The target was the TRUD domain of tRNA pseudouridine synthase D from Legionella pneumophila.

Target sequence: GVPNYFGEQRFGRDGGNLIKAEEILVQGRKVKDRFLKGMYFSAARSWLYNLILSRRVKESSWNLPLLGDVIQLVGSNSIFVNDKSLDEQLLQRIGEKDVSPASPLPGRSKNLVKGTALQIINEVYAEWSAWLDGLEKNGLEEAWRANILY

Starting nanobody, numbered sequentially along the chain: EVQLVESGGGLVQPGGSLTLSCAASGFTFSRFVMAWYRQAPGKKRELVAGILEGGFPRYMDSVKGRFTISRDNAKNSVYLQMNSLRAEDTAVYYCAAIYLSDDPNADETYYWGQGTLVTVSS

Backbone model:
């Protein structure tokens, strides 16, 4: 498998979609079209997911079940939280393409992720607090995307 | 003058496929969000799919997996590939160009085509 990044097309030429997303989320730009706003919000959430996944890749942990990780069943929206460090059965299930560690698409948190996985996420979020605040104020709920593209 | 010209509509059987095209002129195409809307008899016009200036698409739930929006900035064109068509997809389909200017106080601006009829009937 490979790291399941969103492609650069999502962010626009020279990051143009992210610039518009910041205008809406941070600078208070009014956009009446809910679908258009949703497209820009999705670009922003995809960017933050990519930053989190990139941190996991840098630490060689994107495909390992860290303590506190949210784990997603392949082919479904079903998730659970890993409560064991480097669980051998989870490692085997990942090797069998049954599950994957997951990273957040930011929004209002349900406080699922914990431990080491949460620490990594919070280090990324510390640099993007205005975007996170904007996403929550606009009613976005936290969702999960598998780290591994099989 | 901004012009959007749709084509590719027609009569098709359930399960069939059509490709809609929209040729745009009179504006800097790459700076616009492009979208397809549809209006069935007696219904309000509804968004089907949109695509940001960088190529990022979004779909209404009922068409996900069946429809694909794409754009070709070199040809100033946007497309809607419609597969596995159903009777409920019968509608007039409209191309829209949506401009969100660099002025953060400006409202978004819409331009509309005249529409192309898609009929899905056995």
């Amino acid at each position: 498998g490979v790291p399941n990044y969103f492609g650069e097309q999502r962010f626009g030429r020279d990051g143009g979609n992210l610039i518009k997303a910041e205008e809406i989320l941070v600078q208070g730009r009014k956009v009446k079209d809910r679908f258009l706003k949703g497209m820009y919000f999705s670009a922003a959430r995809s960017w933050l997911y990519n930053l989190i996944l990139s941190r996991r890749v840098k630490e060689s942990s994107w495909n390992l079940p860290l303590l506190g990780d949210v784990i997603q069943l392949v082919g479904s929206n079903s998730i659970f939280v890993n409560d064991k460090s480097l669980d051998e059965q989870l490692l085997q299930r990942i090797g069998e393409k049954d599950v994957s560690p997951a990273s957040p698409l930011p929004g209002r948190s349900k406080n699922l992720v914990k431990g080491t996985a949460l620490q990594i996420i919070n280090e990324v979020y510390a640099e993007w607090s205005a975007w996170l605040d904007g996403l929550e104020k606009n009613g976005l709920e936290e969702a999960w995307r598998a780290n591994i593209l099989y | 003058e901004v012009q959007l010209v749709e084509s590719g509509g027609g009569l098709v059987q359930p399960g069939g496929s059509l490709t809609l095209s929209c040729a745009a002129s009179g504006f800097t195409f790459s700076r616009f969000v492009m979208a397809w809307y549809r209006q069935a008899p007696g219904k309000k016009r509804e968004l089907v799919a949109g695509i940001l200036e960088g190529g990022f698409p979004r779909y209404m739930d009922s068409v996900k997996g069946r429809f694909t929006i794409s754009r070709d900035n070199a040809k100033n064109s946007v497309y809607l590939q419609m597969n596995s068509l159903r009777a409920e997809d019968t509608a007039v389909y409209y191309c829209a160009a949506i401009y969100l200017s660099d002025d953060p106080n400006a409202d978004e601006t819409y331009y509309w085509g005249q529409g192309t009829l898609v009929t899905v009937s056995s």

All structures and changes in binding described here were computed, and none was checked by experiment.

The first candidate was L52F, at a CDR2 leucine that lay against the target's N17, M39 and Y40. Predicted affinity fell slightly, and the starting design remained the incumbent. Phenylalanine reached the same residues, so the larger, stiffer ring probably added bulk where leucine already fitted.

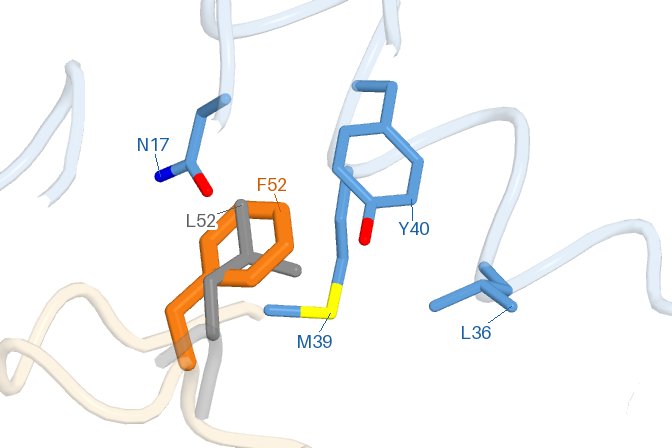
L52F, with the old side chain in gray, the new one in orange and target residues N17, L36, M39 and Y40 in blue. Each close-up shows one of several predicted models, with close polar atoms joined by dashes; the text follows the consensus of the predictions, so the two can differ.

E108Q changed a CDR3 glutamate that rested on target V31 and K32 and hydrogen-bonded to the backbone of K32 and D33. It was predicted to be tolerated, but was not kept. Glutamine only grazed that loop, while the binder's F56 gained contacts with target A43 and S46, which may have compensated.

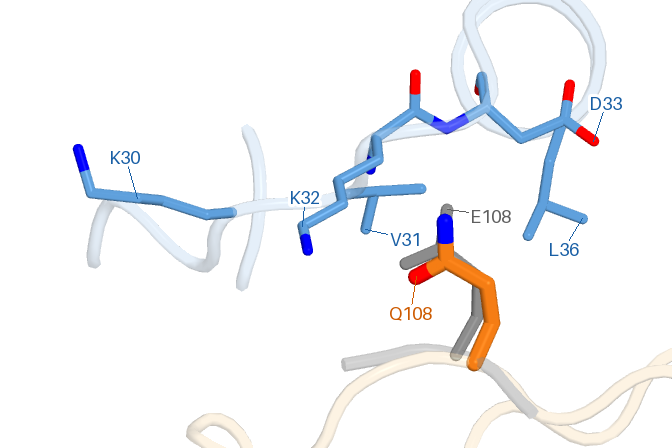
E108Q beside target residues K30, V31, K32, D33 and L36.

Next came G55S, at a CDR2 glycine that just brushed target Q9. Predicted binding was essentially unchanged, so glycine stayed. Serine settled against Q9 and made a main-chain hydrogen bond with it, but the salt bridge from binder D102 to target K20 disappeared, perhaps cancelling the benefit.

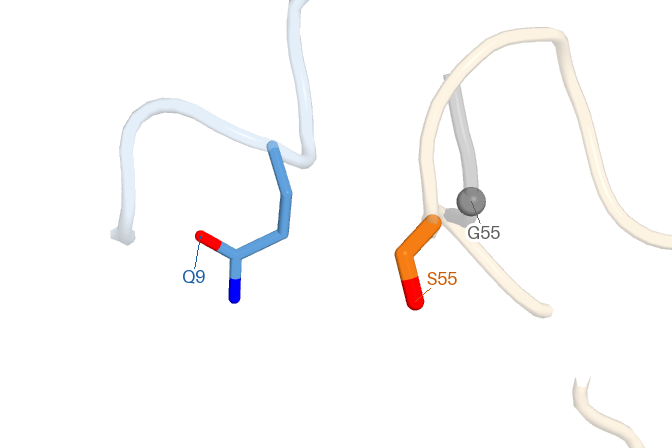
G55S next to target Q9.

L52S+R58L+E108Q altered the leucine against target N17, M39 and Y40, the glutamate on the target's V31–D33 loop, and a CDR2 arginine that lay across target F35, G38 and M39 and bonded to the G38 backbone. The predicted loss was large, and the candidate was dropped. The nanobody could no longer be placed reliably. Since E108Q alone had been tolerated, suspicion fell on the CDR2 mutations or the combination, though neither L52S nor R58L was isolated.

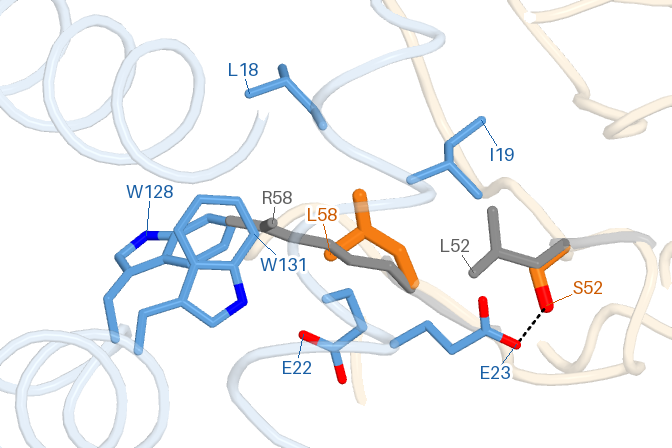
R58L and L52S, with the old binder overlaid on the new pose, near target L18, I19, E22, E23, W128 and W131.

F56D replaced a CDR2 ring that touched target R10 and S42. The swap was predicted to be harmless, and the incumbent stood. Aspartate formed a salt bridge with R10, apparently trading aromatic packing for a charge pair of similar worth.

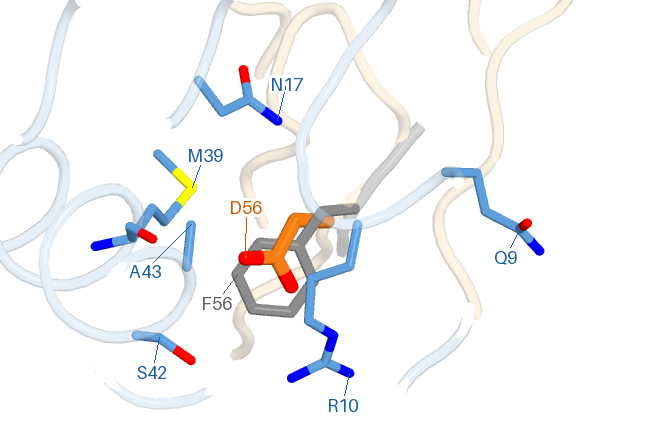
F56D among target Q9, R10, N17, M39, S42 and A43.

In CDR3, A106E changed an alanine that scarcely reached target R29. Predicted affinity held level, and the mutation was not retained. The new hydrogen bond to R29 came from the binder's backbone, and no salt bridge formed, so the added charge seemed to go unused.

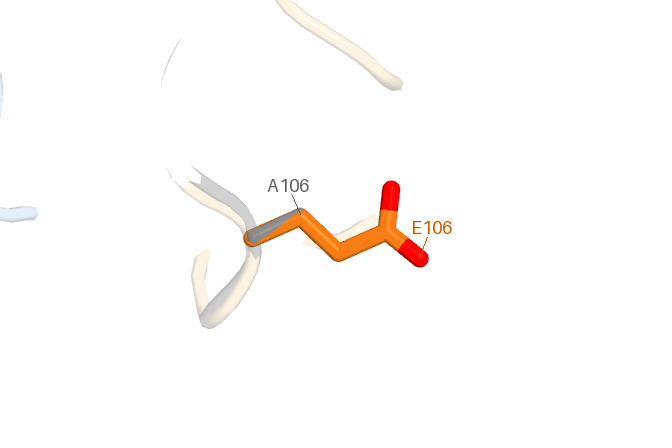
A106E, with no target residue near enough to be drawn.

E108P returned to the glutamate that bonded to the backbone of target K32 and D33. It was predicted to be severely damaging and was discarded. No trustworthy pose emerged. Glutamine had given up those bonds at little cost, so the likelier problem was proline itself, which restricts the main chain and may have distorted CDR3.

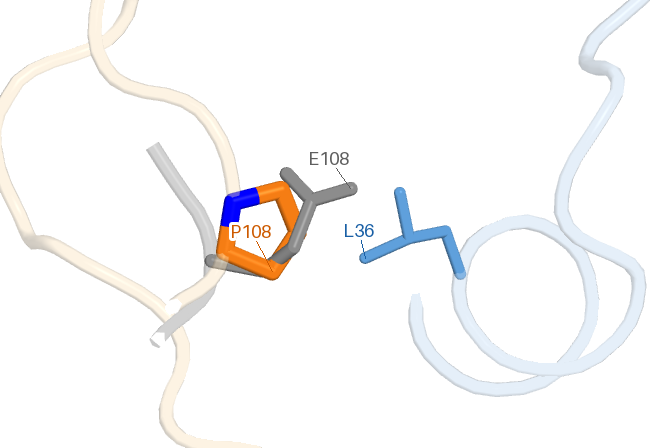
E108P near target L36, with the old binder superimposed on the new pose.

G55Q+Y59W+A106W enlarged two CDR2 residues and one in CDR3, which lay at the fringes of target Q9, F35 and R29, respectively. The set was predicted to be neutral and was left behind. In the binder, Q55 engaged Q9 as serine had, W59 still hardly met F35, and W106 bonded to R29 through its backbone. Neither tryptophan appeared to find a surface to cover.

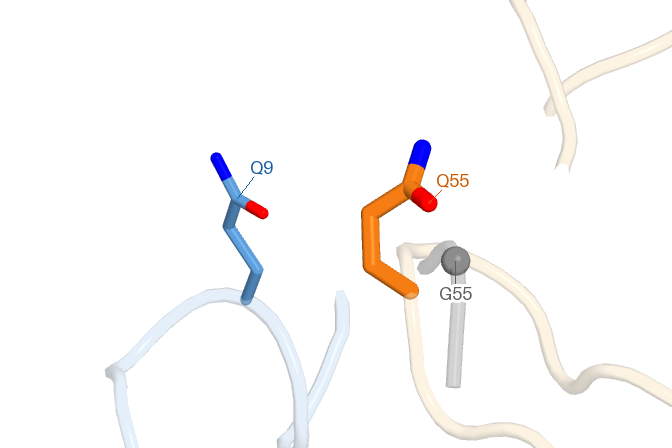
G55Q alongside target Q9.

R58M replaced the arginine spanning target F35, G38 and M39. Predicted binding stayed about the same, and arginine was retained. Methionine preserved the packing without the hydrogen bond to G38, suggesting that arginine's hydrocarbon stem did much of the work. Elsewhere, CDR2 gained contacts while CDR3 lost some, including the salt bridge to target K20.

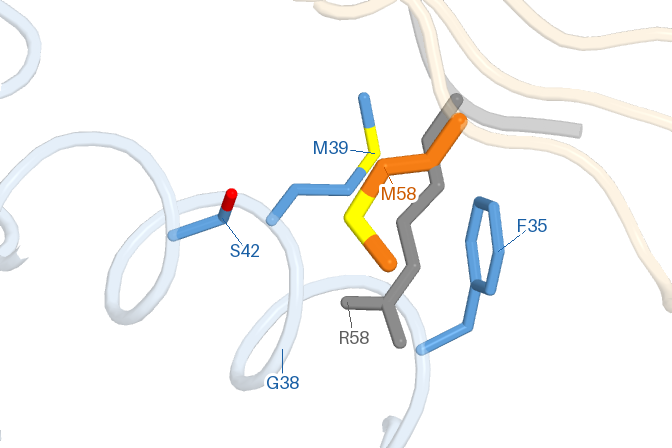
R58M with target F35, G38, M39 and S42.

P104I changed a CDR3 proline that made only glancing contact with target R29. It was predicted to improve binding, and this candidate became the incumbent. Isoleucine lay against target E23, Q27 and R29. These residues have polar tips, but their methylene stems probably offered a useful surface for a branched hydrophobic side chain.

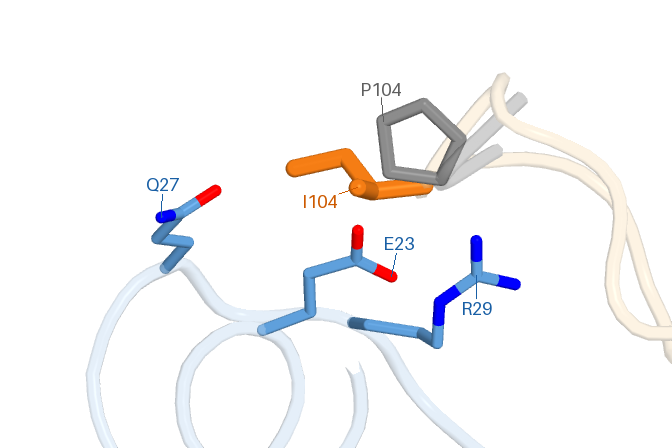
P104I beside target E23, Q27 and R29.

On that background came G50L+G55Y+L100V. In CDR2, G50 barely reached target F35 and M39, and G55 skimmed Q9. In CDR3, L100 touched target K20, L36 and Y40 and bonded to K20 through its own backbone. The result was a predicted gain, and all three mutations were carried forward. L50 now pressed against F35 and M39, while Y55 leaned on Q9 and made the main-chain bond. V100 kept its hold on K20 but exchanged L36 and Y40 for R29. Filling the space beside the hydrophobic F35 and M39 was a plausible cause, especially as similar Q9 contacts had brought no net gain before, but no mutation here was tested alone.

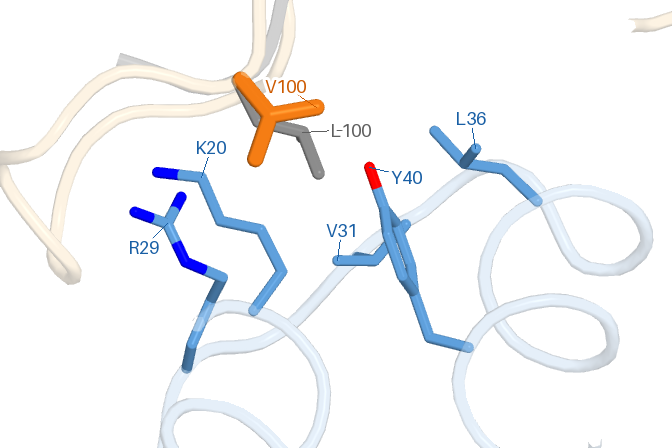
L100V among target K20, R29, V31, L36 and Y40.

P57F+S101Y+D102E involved a CDR2 proline at the edge of target M39, a CDR3 serine whose backbone bonded to target K20 and R29, and the aspartate paired with K20. It was predicted to impair binding greatly, so the incumbent stayed. With no dependable pose, contacts could not explain the result. Altered loop shape, crowding or a displaced salt bridge were all possible.

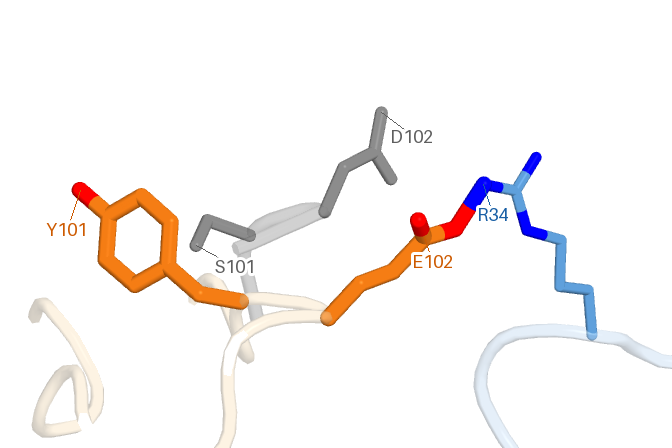
D102E and S101Y near target R34, with the old binder laid over the new pose.

R58M was then tried on the current incumbent, where the arginine touched only target F35 and M39. This time it was predicted to be advantageous and was adopted. Methionine touched the same residues, so the contacts alone did not account for the gain. Perhaps, with binder L50 now sharing that patch and the bond to target G38 already gone, an uncharged side chain suited the site better.

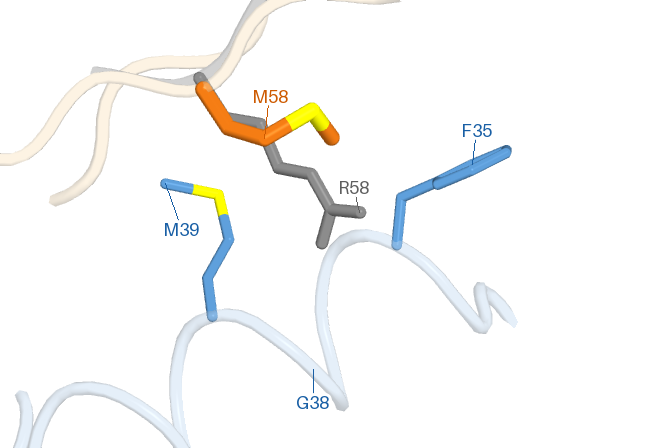
R58M against target F35, G38 and M39.

I104P restored the original proline in place of the isoleucine lying on target E23, Q27 and R29. Predicted affinity fell sharply, and isoleucine was kept. The complex could not be modelled with confidence. Proline had allowed a defined interface in the starting design, so the later mutations may have made the binder more dependent on isoleucine's packing or backbone freedom.

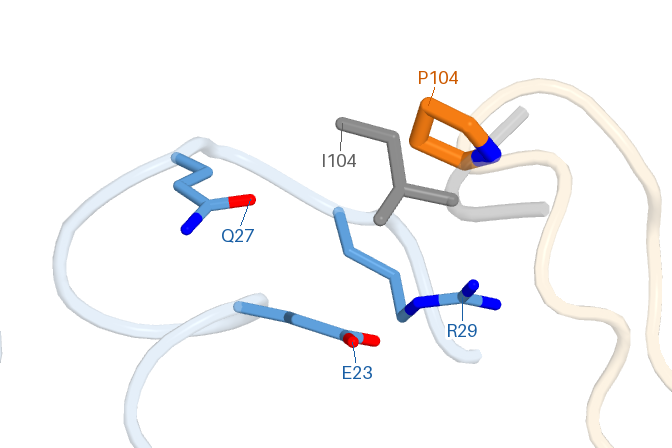
I104P with target E23, Q27 and R29.

The best design overall was G50L+G55Y+R58M+L100V+P104I, which had a confidently modelled interface and was predicted to bind far better than the start.

Its sequence: EVQLVESGGGLVQPGGSLTLSCAASGFTFSRFVMAWYRQAPGKKRELVALILEGYFPMYMDSVKGRFTISRDNAKNSVYLQMNSLRAEDTAVYYCAAIYVSDDINADETYYWGQGTLVTVSS

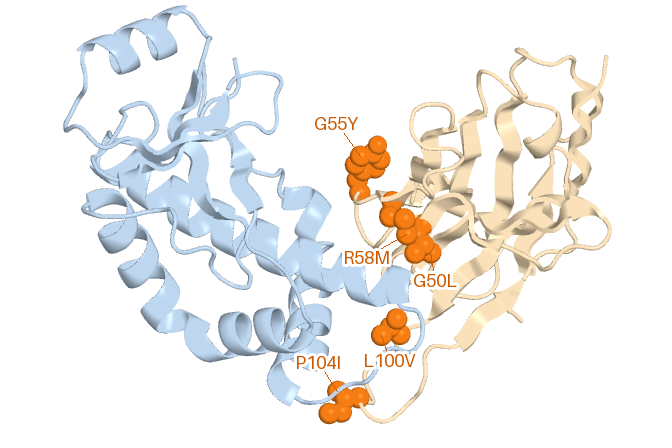
The whole final complex, with the target in pale blue, the binder in pale orange and side chains that differ from the start as orange spheres.

The predictions favored a binder that covered the target's helical F35, L36, M39 and Y40 with nonpolar side chains, supplied by V33, L47, L50, L52, F56, M58 and M60. Leucine was slightly preferred to phenylalanine at binder position 52, and methionine beat arginine at 58 only after other mutations were in place. In CDR3, they favored a branched hydrophobic residue, isoleucine, at 104 against target E23, Q27 and R29. Polar contacts completed the interface: the acidic binder residues D102 and D107 paired with target K20 and K32, the backbone at 100, 101 and 103 held K20 and R29, and E108 and Y110 engaged the target's loop around D33. Binder positions 55, 56 and 106 were permissive toward the substitutions tried. The changes to avoid were proline at 108, a return to proline at 104, and the combinations L52S+R58L+E108Q and P57F+S101Y+D102E, whose predicted harm could not be assigned to any single mutation.